Fitting an antibody to a GIY-YIG domain-containing protein

A surface rich in charged and polar side chains is already well served by water, and a binder must make up for the interactions it displaces. That is the difficulty at this site on a GIY-YIG domain-containing protein, which spans strands, loops and a helix.

The target sequence is: MFYLYILQSESTGRFYVGHTEDLENRLLEHNRGESKSTRNRGPWRPVYSETFQNRADAQRREYEIKSKKSSESIKRIIRHQHKS

The starting antibody Fv is: VH: EVQLVESGGGLVQPGGSLRLSCAASGFTLNGNAFNWVRQAPGKGLEWVGEIIIDDGSATTHYAESVKGRFTISRDDSKNSLYLQMNSLKTEDTAVYYCARSVIIYFSGDDPTLGMDPWGQGTTVTVSS VL: DIVMTQTPLSLSVTPGQPASISCKSSQSLVRSFGYTLLNWVLQKPGQSPQRLIYELSRRSSGVPDRFSGSGSGTDFTLKISRVEAEDVGVYYCMQNYNLPTFGQGTKLEIK

Modelled complex:
Amino acid sequence: MFYLYILQSESTGRFYVGHTEDLENRLLEHNRGESKSTRNRGPWRPVYSETFQNRADAQRREYEIKSKKSSESIKRIIRHQHKS
Amino acid sequence: EVQLVESGGGLVQPGGSLRLSCAASGFTLNGNAFNWVRQAPGKGLEWVGEIIIDDGSATTHYAESVKGRFTISRDDSKNSLYLQMNSLKTEDTAVYYCARSVIIYFSGDDPTLGMDPWGQGTTVTVSS
Amino acid sequence: DIVMTQTPLSLSVTPGQPASISCKSSQSLVRSFGYTLLNWVLQKPGQSPQRLIYELSRRSSGVPDRFSGSGSGTDFTLKISRVEAEDVGVYYCMQNYNLPTFGQGTKLEIK
Repeated sequence: MFYLYILQSESTGRFYVGHTEDLENRLLEHNRGESKSTRNRGPWRPVYSETFQNRADAQRREYEIKSKKSSESIKRIIRHQHKS
Repeated sequence: EVQLVESGGGLVQPGGSLRLSCAASGFTLNGNAFNWVRQAPGKGLEWVGEIIIDDGSATTHYAESVKGRFTISRDDSKNSLYLQMNSLKTEDTAVYYCARSVIIYFSGDDPTLGMDPWGQGTTVTVSS
Repeated sequence: DIVMTQTPLSLSVTPGQPASISCKSSQSLVRSFGYTLLNWVLQKPGQSPQRLIYELSRRSSGVPDRFSGSGSGTDFTLKISRVEAEDVGVYYCMQNYNLPTFGQGTKLEIK
């Protein structure tokens, strides 16, 4: 399984978008400062994920979301996941 | 680094007015709740009110002890919050802090985190 | 308003010994998905308040692991496993389940 995920910084409120095959380990890496893009901007909280059968689909979804230019677009994605 | 800095405190007579400011840096106002918390000399912390800023709109709530006399507002262009205090009483004498609570956008519930950061405080003295 | 009641209000501890502060809320602080919106705030002498613990048991950045928070929906405890001189100050429990309210504070002193 592969994951598209979105993190939110508890310090700045800003979002980070990525993909991984091991979501729990990837979150630990971010919070340990092992990624340049998220280093020193934590703690990071997972706020959204999507599951994919292959890496290419997760990467395509990541690119699609990253092409958005506003945090409002990302908030809409997060909020709409959870209509029950 | 995220910071809040209060200003505008001073000496004022009972019945007077004063406006406090809280300047935010390192983050934008949207996506946060902001709290005013006061501490009377030798006393504990007392919540005064909040402004919740999300999707360009703002919602305010106040402690009963200040409702109708205090108003919280914001200016997005200055990345700042304000506490307008009217009809001041001697019991309003305190150090006033602003504090931020980040909104976490989450499935089914958008909780706020506990207050972090806090500003350094600004002193209001209401005395004849 | 949710009433927060702290005990003790004052605590004097020998360095290296444990300390425990209790806080009770007048209603449950558990939200949907199991979040418990109970916080501990520390005000060191001459300083502004700072967040120590949030969401019941999560330590703020830079807070040593000798601080731990625990509890149920209405009964909460802050523990310091070995008190150090830098731990002096006033500890407040605070809820942000709805309109925030604080406990009375517990003054921690070194004996």

None of these binders has been made or assayed; structures and outcomes alike are computed. H: and L: mark the binder's heavy and light chains, and residues without a prefix belong to the target. Numbering runs sequentially along each chain, without an antibody scheme. Each round mutates the incumbent, the best design so far.

Problem 1. What follows from changing H:Arg100 to Pro in CDR-H3?

Solution. The mutation is predicted to be harmful. Neither version has a dependable position on the target, so contacts cannot explain why. Proline removes a positive charge and constrains the backbone, and either could matter.

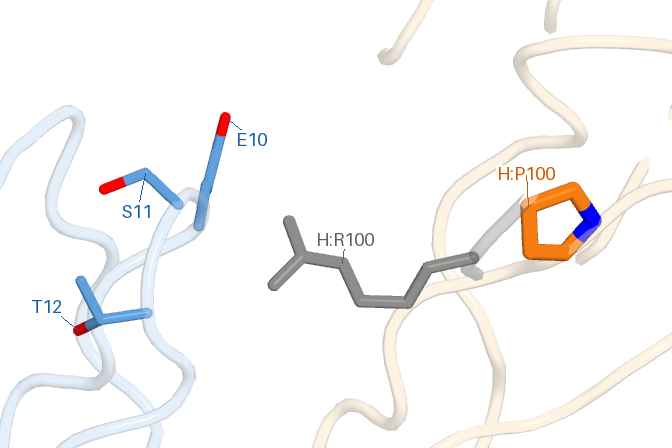
H:Arg100 to Pro, with the old side chain gray, the new one orange, and target Glu10, Ser11 and Thr12 blue. In every panel, a dashed line is a polar contact in that particular model; the text goes by what most predictions agree on, which may be fewer bonds.

Problem 2. How does a charge reversal in CDR-L2, L:Arg58 to Glu, fare?

Solution. Predicted affinity falls. The complex is uncertain before and after, so a preference for positive charge here is only an inference.

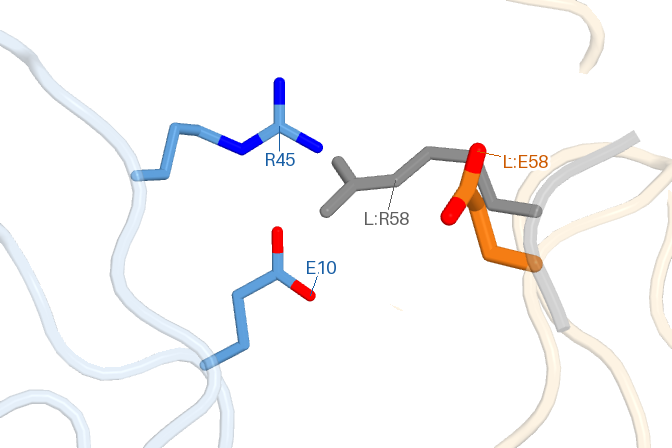
L:Arg58 to Glu, with target Glu10 and Arg45.

Problem 3. In the framework, what does L:Tyr54 to Leu do?

Solution. It is predicted to impair binding. Leucine stays hydrophobic but lacks the aromatic ring and hydroxyl, and no reliable geometry shows which is missed.

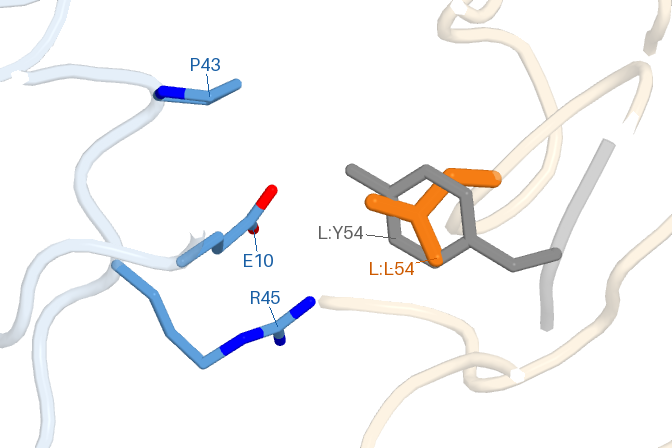
L:Tyr54 to Leu, with target Glu10, Pro43 and Arg45.

Problem 4. What about a smaller replacement, L:Tyr54 to Ala?

Solution. This too is predicted to diminish binding, with the placement still unresolved. Both substitutes trail tyrosine, suggesting that it offers something a plain aliphatic group cannot.

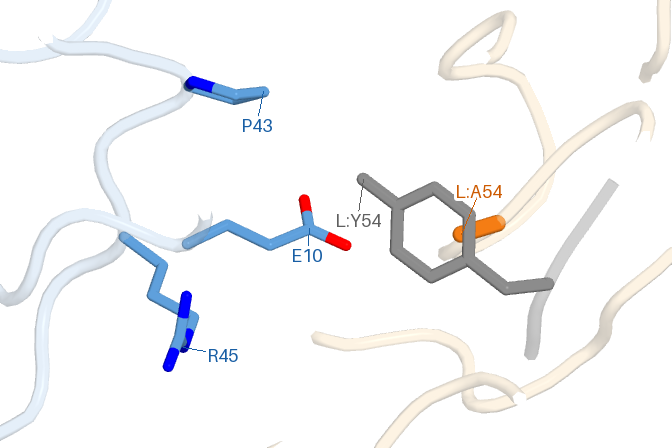
L:Tyr54 to Ala, with target Glu10, Pro43 and Arg45.

Problem 5. Back in CDR-H3, what is the effect of H:Leu113 to His?

Solution. Predicted affinity falls, and the starting design remains the incumbent. A polar ring may suit this position less than a hydrocarbon chain, though there are no trustworthy contacts to consult.

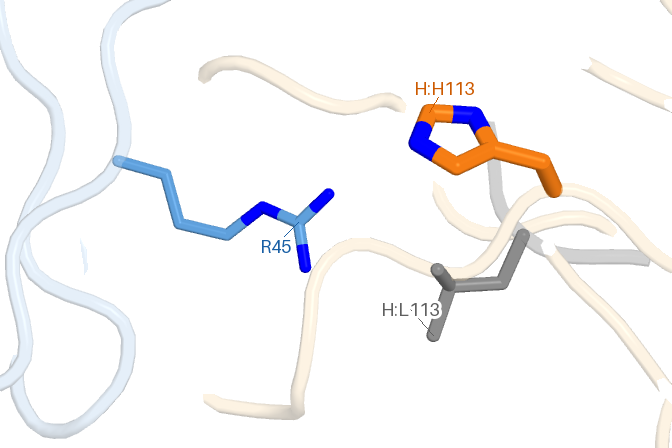
H:Leu113 to His, with target Arg45 and the old binder laid onto the new pose.

Problem 6. In the same loop, what comes of H:Phe106 to Thr?

Solution. The mutation is predicted to boost binding greatly, and this design becomes the incumbent. The binder now takes a defined position, in which the threonine just grazes Ile78 and Arg79 on the target's helix. Such light contact suggests that the gain comes from removing an obstructive ring.

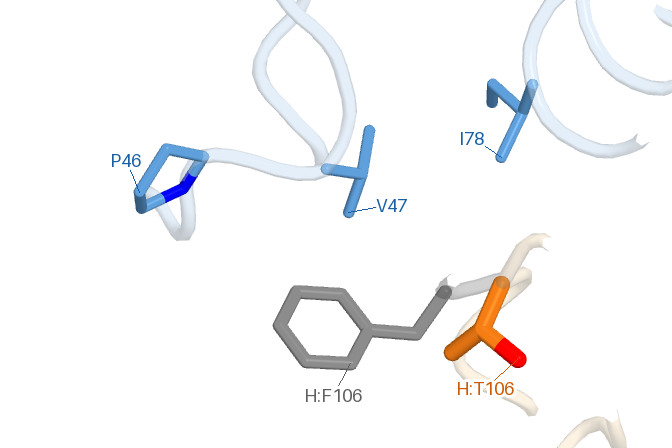
H:Phe106 to Thr, with target Pro46, Val47 and Ile78.

Problem 7. How does the new incumbent respond to L:Glu55 to Thr in CDR-L2?

Solution. Predicted affinity falls sharply. The glutamate forms a salt bridge with Arg45 on a target strand, whereas the threonine variant cannot be placed reliably. A short, neutral side chain probably cannot stand in for that charge pairing.

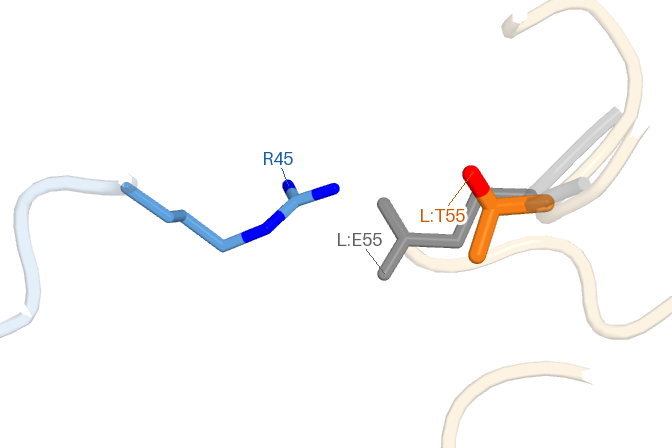
L:Glu55 to Thr, with target Arg45.

Problem 8. What happens with H:Asp110 to Pro in CDR-H3?

Solution. It is predicted to be very harmful. The aspartate makes a salt bridge to Arg79, and with proline the complex becomes ill defined. Lost charge, a distorted loop or both could be responsible.

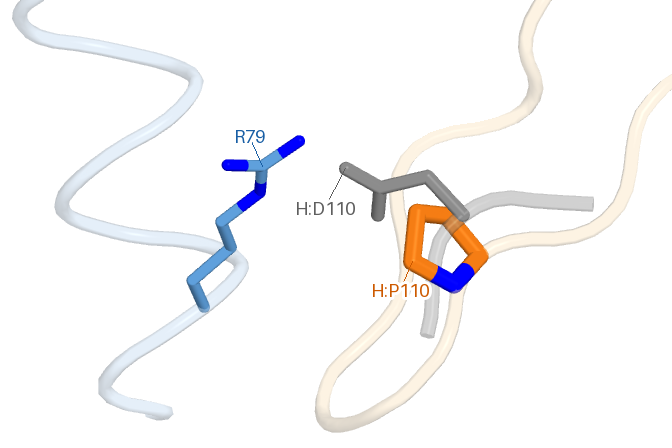
H:Asp110 to Pro, with target Arg79.

Problem 9. Where does H:Thr106 to Asp leave the design?

Solution. The change is predicted to impair binding severely. Threonine's glancing contact with Ile78 and Arg79 gives way to an uncertain arrangement. Being smaller than phenylalanine is evidently not enough; a carboxylate may be costly to strip of water beside the hydrophobic Ile78.

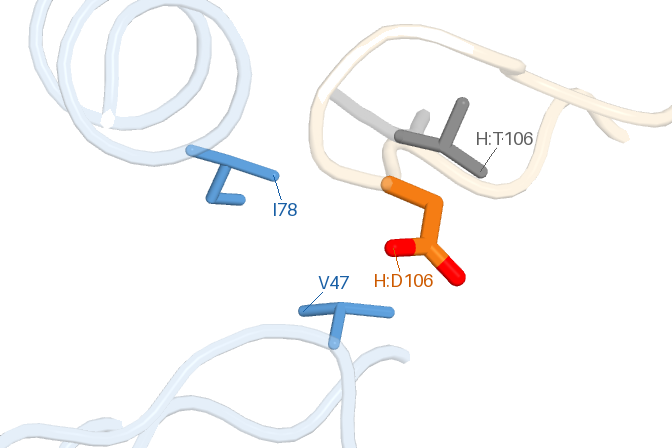
H:Thr106 to Asp, with target Val47 and Ile78.

Problem 10. One residue earlier, what does H:Tyr105 to Pro bring?

Solution. Predicted affinity drops steeply. The tyrosine rests against Phe15 and Lys75, hydrogen-bonds to Lys75, and uses its backbone to hydrogen-bond to Gln8. Proline has no aromatic ring, hydroxyl or backbone NH, which may be why this variant finds no settled placement.

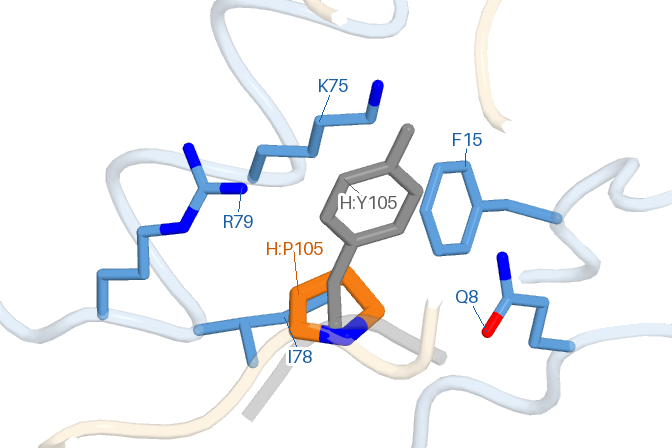
H:Tyr105 to Pro, with target Gln8, Phe15, Lys75, Ile78 and Arg79.

Problem 11. In CDR-H1, what results from H:Gly31 to Asn?

Solution. It is predicted to improve binding and is carried forward. Glycine has no lasting target contact, while asparagine lies against Gly13 and hydrogen-bonds to both its backbone and Lys75. An amide can donate and accept hydrogen bonds, which plausibly suits these partners.

Elsewhere, H:Phe27 now meets Thr12, and H:Asp55 gains a hydrogen bond to Ser71 and packing against Glu72. H:Ser107 loses its hydrogen bond to Gln81, and L:Tyr54 its packing against Glu10, so the benefit may reflect a wider adjustment.

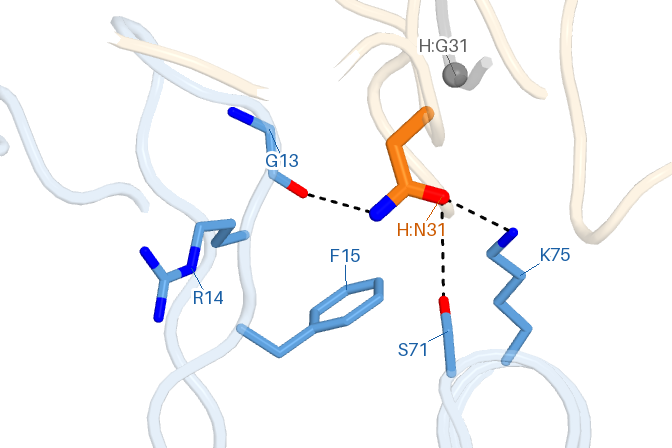
H:Gly31 to Asn, with target Gly13, Arg14, Phe15, Ser71 and Lys75.

Problem 12. What does H:Gly56 to Ser do in CDR-H2?

Solution. Predicted affinity rises, and the serine joins the incumbent. Neither residue keeps in contact with the target, although L:Tyr54 regains its packing against Glu10. Local contacts do not explain the gain; serine might steady the loop by being less flexible.

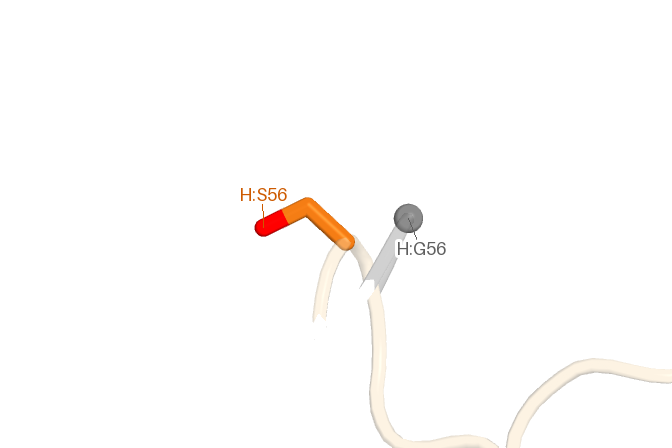
H:Gly56 to Ser, with no target residue close enough to draw.

Problem 13. Next door, how does H:Asp55 to Gln compare?

Solution. It is predicted to diminish binding. The aspartate sits near the like charge of Glu72, but it hydrogen-bonds to Ser71, forms a salt bridge with Lys75, and packs against Glu72 and Lys75. Glutamine retains only the Glu72 packing.

Meanwhile H:Asn30 gains a hydrogen bond to Lys75, H:Asp54 pairs with Arg79 while approaching the negative Glu72, and H:Asn32 loses its hydrogen bond to the Thr12 backbone. The original interactions appear to be worth the repulsion that accompanies them.

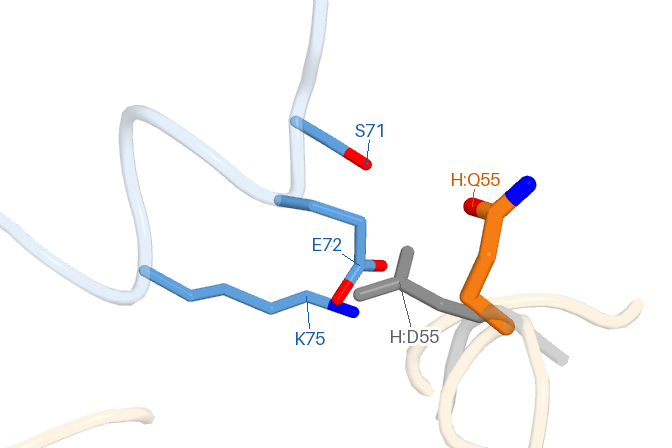
H:Asp55 to Gln, with target Ser71, Glu72 and Lys75.

Problem 14. Returning to CDR-H3, what about H:Tyr105 to Glu?

Solution. The mutation is predicted to be strongly harmful. In this incumbent the tyrosine lies against Phe15, Lys75 and Arg79 and keeps its hydrogen bonds to Gln8 and Lys75. Glutamate leaves the binding geometry unresolved despite the positive charges nearby. Together with the proline round, this suggests that the pocket favors a broad ring.

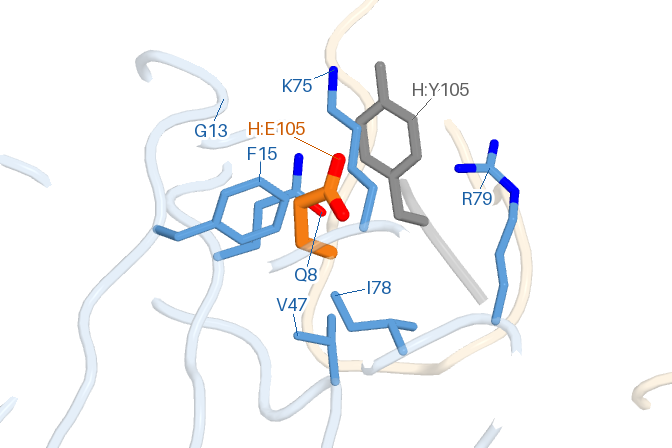
H:Tyr105 to Glu, laid onto the earlier design's pose, with target residues including Gln8, Phe15, Lys75 and Arg79.

Problem 15. In CDR-H2, what is the effect of H:Asp54 to Tyr?

Solution. Predicted affinity falls a long way. The aspartate's salt bridge to Lys75 disappears, and tyrosine finds no stable partner on the target. H:Arg100 gains packing against Ser11, but H:Asn31 loses both its hydrogen bond and packing with Gly13, and H:Asn32 lets go of the Thr12 backbone. The disturbance thus seems to spread into CDR-H1.

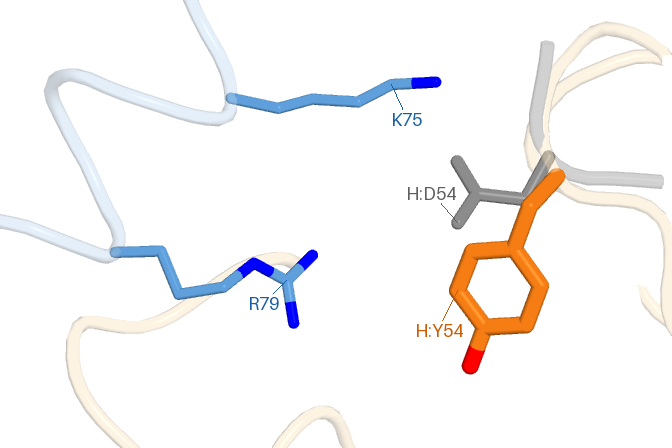
H:Asp54 to Tyr, with target Lys75 and Arg79.

The best design is the incumbent from round 12, combining H:Phe106 to Thr, H:Gly31 to Asn and H:Gly56 to Ser. It is predicted to bind far better than the start, with a confidently modelled interface.

Its sequence is: VH: EVQLVESGGGLVQPGGSLRLSCAASGFTLNNNAFNWVRQAPGKGLEWVGEIIIDDSSATTHYAESVKGRFTISRDDSKNSLYLQMNSLKTEDTAVYYCARSVIIYTSGDDPTLGMDPWGQGTTVTVSS VL: DIVMTQTPLSLSVTPGQPASISCKSSQSLVRSFGYTLLNWVLQKPGQSPQRLIYELSRRSSGVPDRFSGSGSGTDFTLKISRVEAEDVGVYYCMQNYNLPTFGQGTKLEIK

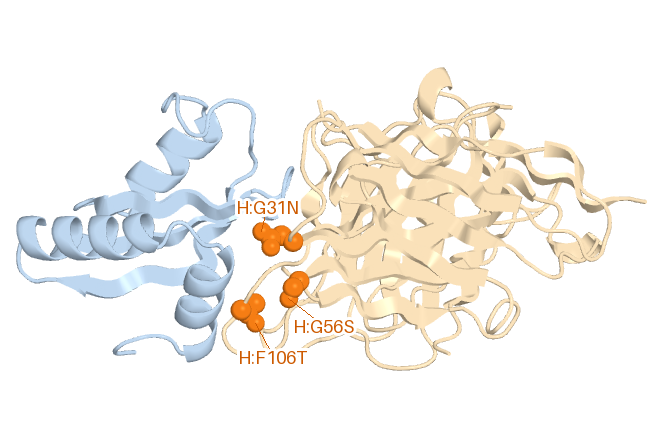
The whole final complex, with the target pale blue, the binder pale orange, and side chains that differ from the start as orange spheres.

Against this target, the predictions favor acidic side chains facing the basic ones: H:Asp54 and H:Asp55 at Lys75, H:Asp110 at Arg79, and L:Glu55 at Arg45. The target's acidic Glu10 receives a salt bridge from L:Arg58, a hydrogen bond and packing from L:Tyr54, and packing from H:Leu113. These final contacts may explain the early losses at those positions, as may the hydrogen bond from H:Arg100 to the Ser11 backbone.

In CDR-H3, the models favor an aromatic H:Tyr105, whose backbone joins that of H:Ile103 in bonding to Gln8, and a small, neutral residue at H:106. They also favor amides at H:31 and H:32 that reach the target's backbone, and serine over glycine at H:56. They argue against bulk or negative charge at H:106, proline at the CDR-H3 positions tried, removing the salt-bridging acids, and trading the H:Tyr105 ring for a charge merely because opposite charges lie nearby.